This design run concerned a nanobody against a GrpB family protein from Clostridiaceae. The target site poses a mixed chemical problem: greasy side chains sit close to charged ones, so a binder has to bury oil without stranding charge.

Target sequence: MILGLRCGVVELAHHDLEWEVNAADTIKRLKDILGPIAKDIQHIGSTAIRHIRAKPVIDIAVAVWDFDEVLALSPSLDKEGFIFRGWEGSVEKQPIFQCGEYIPEEKNMRLLTHYIHIVLADSLQWYNYINFRDYLNAFPTVAFEYERLKLQLAQENKNDYHSYLKGKQKYIIEIIEAANQWSGL

Starting nanobody sequence: DVQLQESGGGSVQAGGSLTLSCTASGLISDDYFLGWYRQAPGKERELIATILDPFFIDYKDSVQGRFIITRDNTGDNTKSTVTLQMNRLKPEDTAVYYCNTGDVKGDKETWGQGTRVTVSS

Predicted complex (target, then binder):
């Protein structure tokens, strides 16, 4: 199984079914720690989308009613290798936990393997994560175009990079709009 | 029109941390991305991080796990602040850092004047 992002190396890996097994195990470990605080825990992001390449980092979303309850368990999460890294995002900022670490002194350092997103239950952001995954799994042609744009960005290192980034961001918005419409039919 | 002002640059030893801030003045909708680019001497400008709603955050792989992007729209809707928390800095992170924003569906973009970051060994 290819898992973990090396510092300074950009690499999309072919989809690996062992990512789903690892995500399921990680979800079980998170449920054991968080108990009823976690309303739902799901494997999200590109490693949860079949048939496309992805960075080998497993994204997991944890739906909760109260961020402070999760943060109070940070020592228990830390003991199991889930390290609090701060708040990320926009209007509804999210606590982020990560597995692995970057140590720049050695090139074979621990890898970033998991990205744990703490999300408010029943929020628009929660449904965006779920619907994005489910839509791309239901529509492989859309998923392949998304993969194509990611591959182009990984290859560009000049002024064209900015143009391709905007194209990817625009396409992501279009996917989310379509996924939300599809799911709420 | 949107105006951008970067701050928080400076000098730090390798392994240290810095926090960059960018204040966007003017009306900004949710369809506007906010991002950070950097340019080292003699190098091309490169994307470091961009945010478009909490769901769509991208990092350059060389900084992922070390840098965290955050966006705040506090007060009224006339100001937006994007913050880049940079941890475990390396001499290779030395550059002028630029904030940028634009309408994802449009052609207009705004760039800040830049803030210099120097990481000494």

Residues are numbered sequentially along each chain, so the nanobody numbers do not follow an antibody scheme. On the target, helices supply a nonpolar patch of Phe132, Leu165, Ile172, Ile173 and Ile176, with Lys166, Lys168 and Glu177 nearby. Strands and loops add Arg85, Glu88, Lys55 and Lys93. The starting nanobody met this surface mainly with its second CDR and the framework strand after it, while its third CDR reached the helices.

All structures and binding effects described here are the output of a prediction model, not of any laboratory test. Whether any of these designs really binds is unknown. Each round made one substitution in the baseline, the best design up to that point, and a substitution was carried forward only if the prediction improved.

## Round 1: K105Y

The first substitution was in CDR3 of the nanobody, where Lys105 formed a salt bridge with the target's Glu177. Tyrosine is larger and aromatic but carries no charge. Predicted affinity was far lower, and the baseline stayed as it was. The model did not settle on a dependable placement for the variant, so no new contacts can be read from it. The likely reason is the lost charge pair, since a neutral tyrosine cannot replace lysine's attraction to a glutamate.

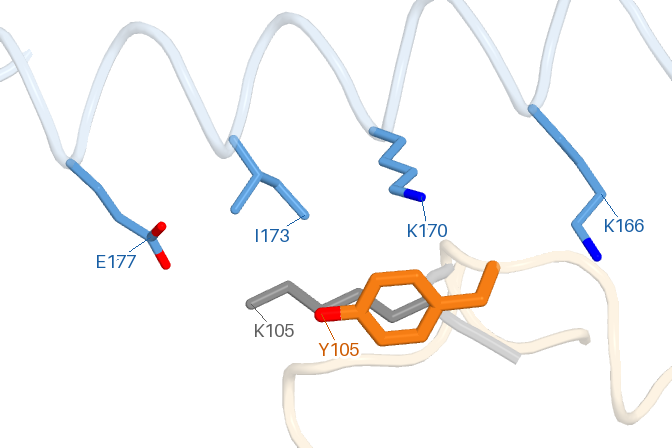
Close-up of K105Y laid onto the earlier design's pose, with the old side chain in gray, the new one in orange, and target residues Lys166, Lys170, Ile173 and Glu177 in blue. Here and below, any dashes link polar atoms that lie close in one sampled model; only those that persist from model to model count as bonds in the text.

## Round 2: P54F

Pro54 lies in CDR2 of the nanobody. It made only light contact with the target, brushing Gly89, Ser90, Gln94, Gln125 and Tyr129. P54F put a large aromatic ring in place of the compact proline. The substitution was predicted to weaken binding by a large margin, so proline was kept. Again the model gave no placement worth trusting. A bulky, greasy ring may simply have suited these mostly small or polar neighbors poorly.

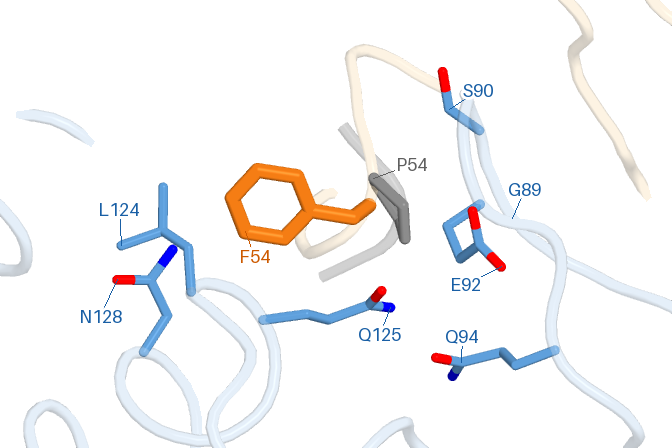
Close-up of P54F, with target residues Gly89, Ser90, Glu92, Gln94, Leu124, Gln125 and Asn128.

## Round 3: D53L

Next door in CDR2, the nanobody's Asp53 grazed Ser90 and Gln125 without forming any firm contact. D53L exchanged its negative charge for a nonpolar side chain. Predicted affinity was far higher, and D53L became part of the baseline. Leu53 now rested against the target's Ile173, a pairing of two nonpolar side chains that probably accounts for some of the gain. Elsewhere, Phe55 gained a hydrogen bond from its backbone to Gln125, and Ile68 reached Ile96. There were losses too: Tyr37 gave up its hydrogen bond to His162, and Thr50 let go of Leu165 and Gln169.

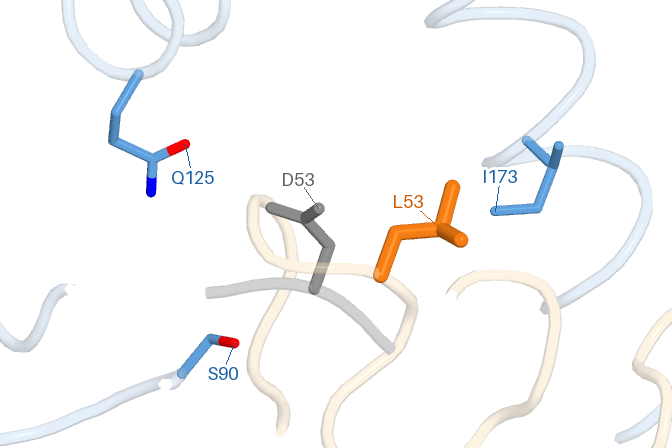
Close-up of D53L, with target residues Ser90, Gln125 and Ile173.

## Round 4: P54F

P54F was then made again, this time beside Leu53. Pro54 still had only slight contact with the target, at Ser90 and Gln125. The substitution was predicted to weaken binding, though less drastically than in the original background, and the baseline was unchanged. Here the model did place the ring: Phe54 lay against Ser90 and Val91, and its backbone hydrogen-bonded to Gln125. That last bond replaced the one Phe55 had made to the same residue. The listed contacts do not fully explain the decline, but much of what Phe54 gained was offset by what its neighbor lost.

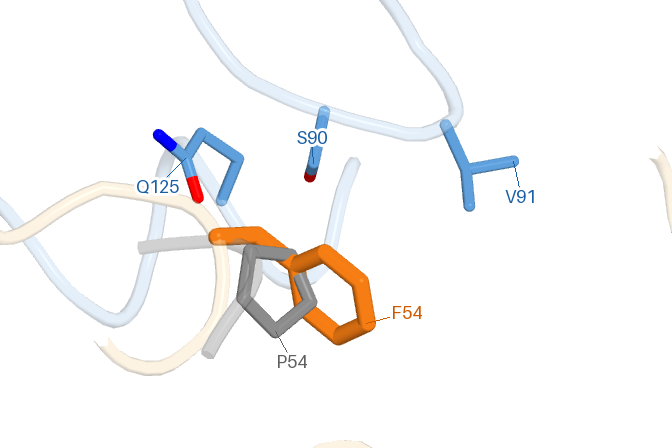
Close-up of P54F, with target residues Ser90, Val91 and Gln125.

## Round 5: G102D

Gly102, in the nanobody's CDR3, had no steady contact with the target. G102D introduced a negative charge to a loop that runs near His162 and Lys166. Predicted affinity fell sharply, and glycine stayed. Yet the new side chain found partners, with a hydrogen bond to His162 and a salt bridge with Lys166. Several contacts disappeared elsewhere, including Leu52 with Ile172 and Phe56 with Phe132. That lost nonpolar contact may have contributed, but the contacts alone do not explain so large a drop.

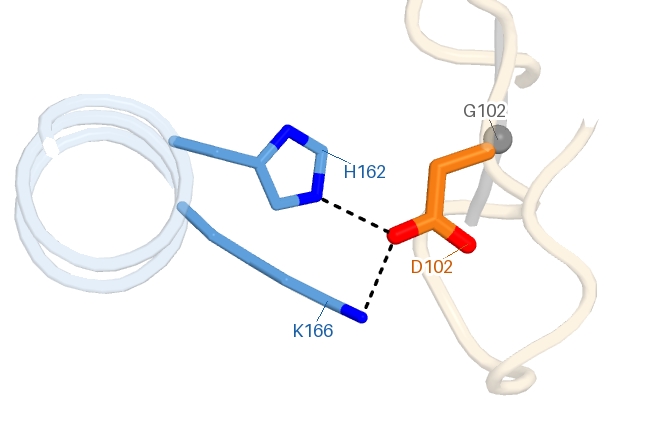
Close-up of G102D, with target residues His162 and Lys166.

## Round 6: F56Y

Phe56, in CDR2, sat among the target's Phe132, Ile172 and Ile176. F56Y kept the aromatic ring and added a hydroxyl group. It was predicted to strengthen binding, by a plain rather than a dramatic margin, and joined D53L in the baseline. Tyr56 kept all three nonpolar contacts and added a hydrogen bond to the target's Tyr146. The hydroxyl is the probable source of the improvement, because it gained a polar partner at no cost to the ring's contacts. Val104 did lose its contacts with Gln169 and Lys170.

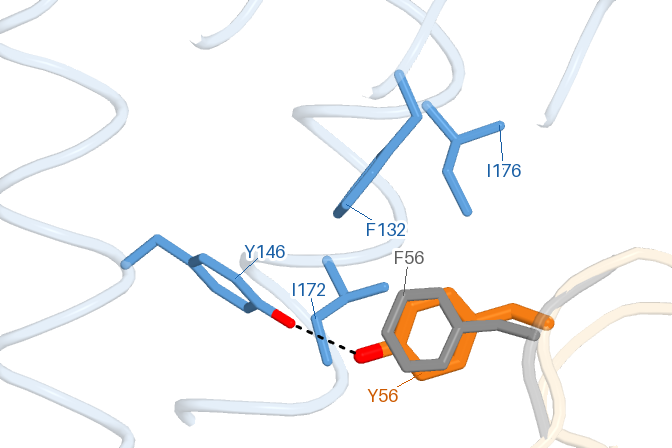
Close-up of F56Y, with target residues Phe132, Tyr146, Ile172 and Ile176.

## Round 7: D58L

Asp58, also in CDR2, formed a salt bridge with the target's Lys168. D58L removed the charge and left a nonpolar side chain of similar size. Predicted affinity was far lower, and aspartate remained in the baseline. No reliable pose emerged for the variant. The simplest inference is that leucine left Lys168 without its negative partner.

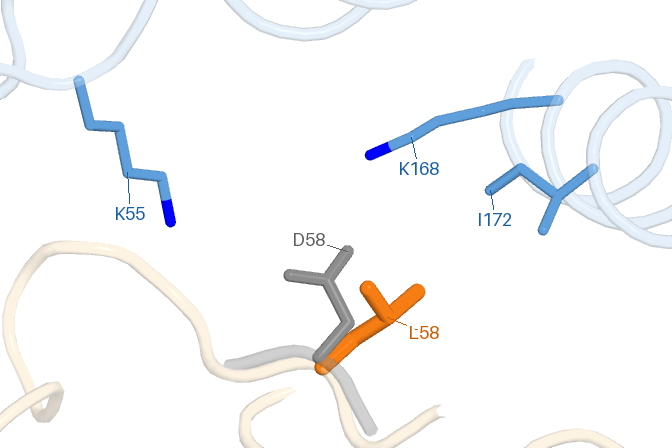
Close-up of D58L laid onto the earlier design's pose, with target residues Lys55, Lys168 and Ile172.

## Round 8: P54F

The same proline was replaced once more, now with both Leu53 and Tyr56 present. Pro54 continued to touch Ser90 and Gln125 only lightly. P54F was predicted to weaken binding severely, and proline stayed. Phe54 contacted Leu124 and Gln125, with a backbone hydrogen bond to Gln125, but the whole nanobody shifted on the target. Tyr59 lost its contact with Glu88, and Asp61 lost its contact with the side chain of Lys55. The ring's size may have forced that shift, at the expense of contacts already in place.

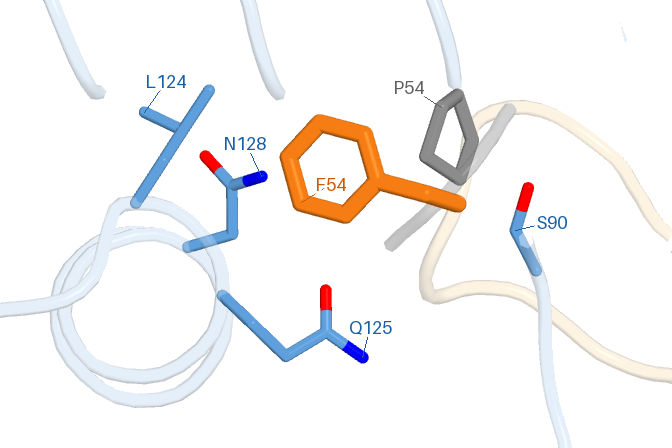
Close-up of P54F, with target residues Ser90, Leu124, Gln125 and Asn128.

## Round 9: F33R

Phe33 is in the nanobody's CDR1. In the baseline it had only slight contact with the target, at Lys166. F33R replaced the aromatic ring with a long, positively charged side chain. Predicted affinity dropped by a large margin, and phenylalanine was retained. The model offered no confident arrangement. Arginine would bring positive charge toward a lysine, which could plausibly cause repulsion.

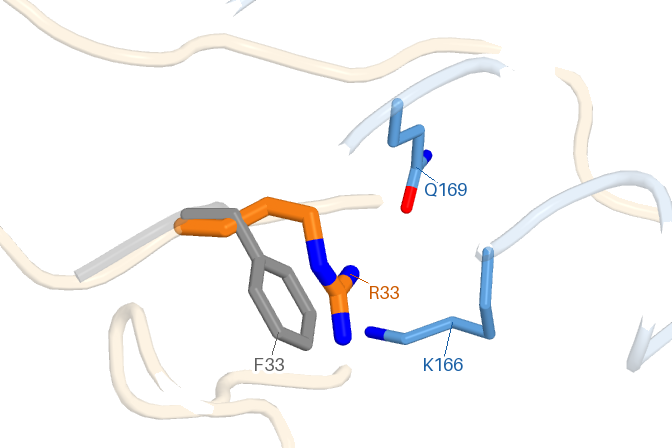
Close-up of F33R laid onto the earlier design's pose, with target residues Lys166 and Gln169.

## Round 10: F33L

The same position then received leucine, which is nonpolar like phenylalanine but smaller and without a ring. Phe33 still had just its faint contact with Lys166 to lose. Even so, F33L was predicted to weaken binding greatly, and the baseline held. Once more there was no trustworthy pose. Charge repulsion cannot explain this result. What leucine and arginine share is the absence of an aromatic ring, which may matter here, although Phe33's slight contact does not show why.

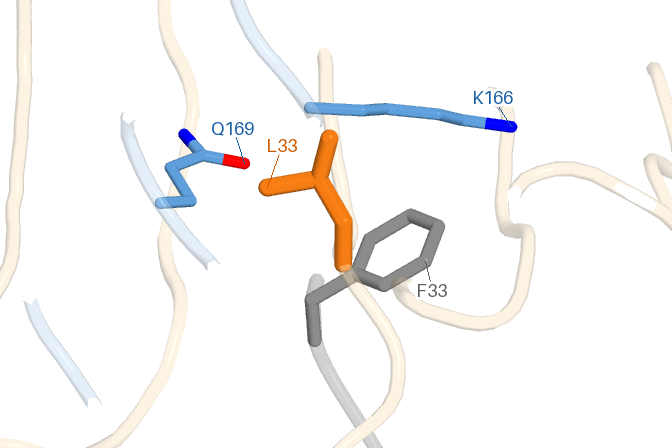
Close-up of F33L, with target residues Lys166 and Gln169.

## Round 11: Y56R

Attention returned to Tyr56, which touched Phe132, Ile172 and Ile176 and hydrogen-bonded to Tyr146. Y56R substituted a flexible, positively charged side chain. Predicted affinity was far lower, so tyrosine stayed. The model could not place the variant with confidence. A charge is costly to bury among nonpolar side chains, which probably counted against arginine.

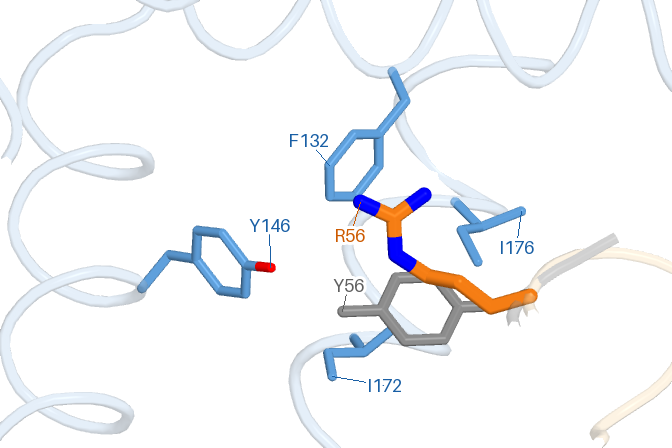
Close-up of Y56R laid onto the earlier design's pose, with target residues Phe132, Tyr146, Ile172 and Ile176.

## Round 12: Y56W

Y56W kept an aromatic side chain at the same place but made it bulkier. The baseline's Tyr56 contacts were those just described. Tryptophan was predicted to bind less strongly, a plain loss but not one of the largest, and it was not carried forward. Trp56 still touched Phe132 and Ile172, but the contact with Ile176 and the hydrogen bond to Tyr146 were gone. Those two losses are the likeliest reason, despite a new hydrogen bond between the nanobody's Glu109 and His162.

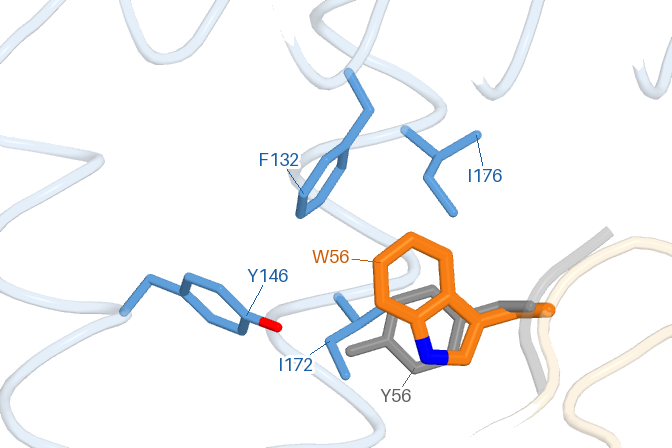
Close-up of Y56W, with target residues Phe132, Tyr146, Ile172 and Ile176.

## Round 13: Y59K

Tyr59, at the end of CDR2, hydrogen-bonded to Glu88 and lay against it, while its backbone hydrogen-bonded to Lys55. Y59K offered Glu88 a positive charge instead. Predicted affinity was essentially unchanged, and the baseline kept its tyrosine. Lys59 formed a salt bridge with Glu88, but the pose shifted: Phe33 gained contact with His162 and Lys166, while Leu53 lost Ile173 and Ile176. The new charge pair probably compensated for contacts lost elsewhere.

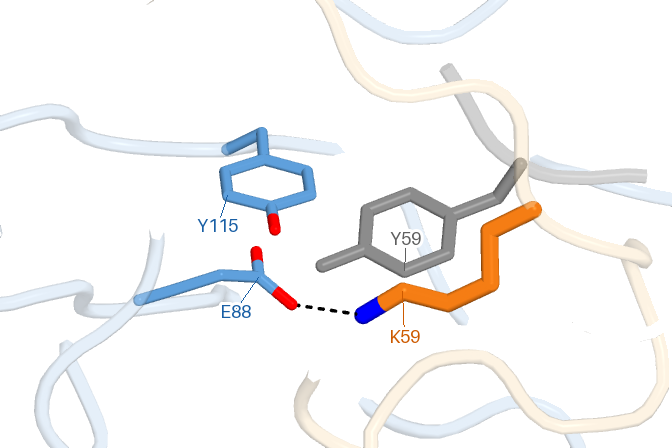
Close-up of Y59K, with target residues Glu88 and Tyr115.

## Round 14: Y56Q

Y56Q tested a side chain that is polar like tyrosine's hydroxyl but has no ring. It replaced the same Tyr56, with its three nonpolar neighbors and its bond to Tyr146. Predicted affinity was far lower, and the baseline was unchanged. Gln56 kept only Ile172, and Leu53 lost its contacts with Ile173 and Ile176. Glutamine is probably too small and polar to fill this nonpolar patch.

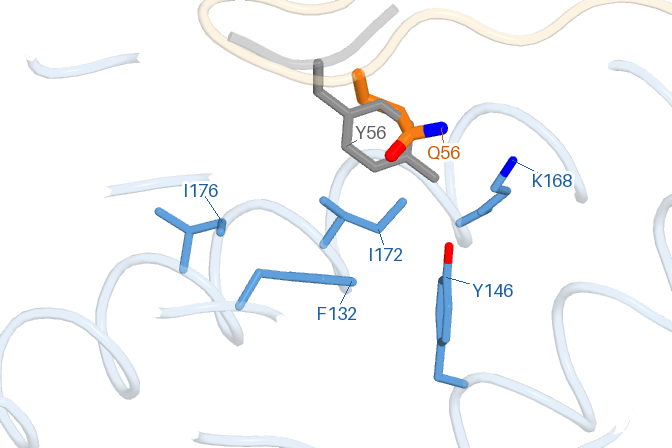
Close-up of Y56Q, with target residues Phe132, Tyr146, Lys168, Ile172 and Ile176.

## Round 15: E109T

Glu109, in CDR3, held a salt bridge with the target's Lys166. E109T exchanged it for a short, uncharged side chain. The substitution was predicted to weaken binding by a large margin, so glutamate remained. No dependable pose was found. Threonine cannot pair with a lysine's charge, which is the likely problem.

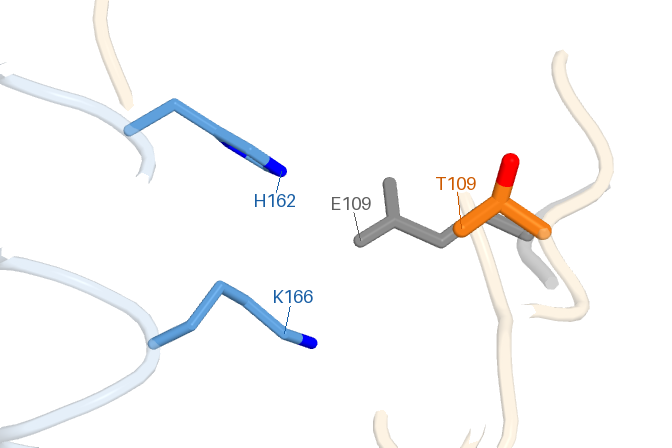
Close-up of E109T laid onto the earlier design's pose, with target residues His162 and Lys166.

## The final design

The best design of the run was the starting nanobody with D53L and F56Y. Its predicted affinity was far higher than the starting design's, and the model was moderately confident in its interface.

Final nanobody sequence: DVQLQESGGGSVQAGGSLTLSCTASGLISDDYFLGWYRQAPGKERELIATILLPFYIDYKDSVQGRFIITRDNTGDNTKSTVTLQMNRLKPEDTAVYYCNTGDVKGDKETWGQGTRVTVSS

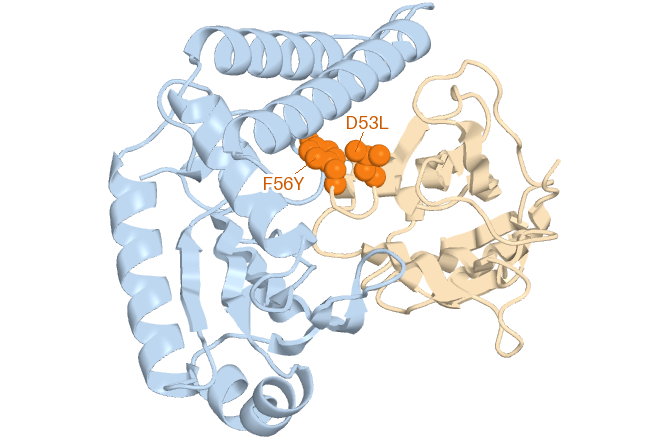
The whole final complex, target in pale blue and nanobody in pale orange, with the side chains changed by D53L and F56Y as orange spheres.

## What this target wants from a binder

The predictions favored a nonpolar CDR2 core flanked by well-matched charges. At position 56, facing Phe132, Ile172 and Ile176, an aromatic ring with a hydroxyl did best. Phenylalanine and tryptophan ranked below tyrosine, and glutamine and arginine fell far below it. At position 53, leucine was much better than aspartate, the only other residue tried there.

Around that core, the predictions favored keeping the charge pairs: Asp58 with Lys168, Glu109 with Lys166, and Lys105 with Glu177. Each was tested with a single uncharged replacement, and each replacement was predicted to do great harm. Asp61 with Lys55 and Asp72 with Lys93 looked similar in the model, but were never tested. Position 59 was more forgiving, as both tyrosine and lysine found a way to engage Glu88.

Contact alone was a poor guide. Pro54 touched little, yet phenylalanine was predicted to be worse there in all three backgrounds. Phe33 also touched little, but neither arginine nor leucine could stand in for it. Aspartate at position 102 gained a salt bridge and still ranked far lower. The predictions therefore favor leaving Pro54, Phe33 and Gly102 alone, avoiding charge in the nonpolar patch, and judging any new contact against those it displaces.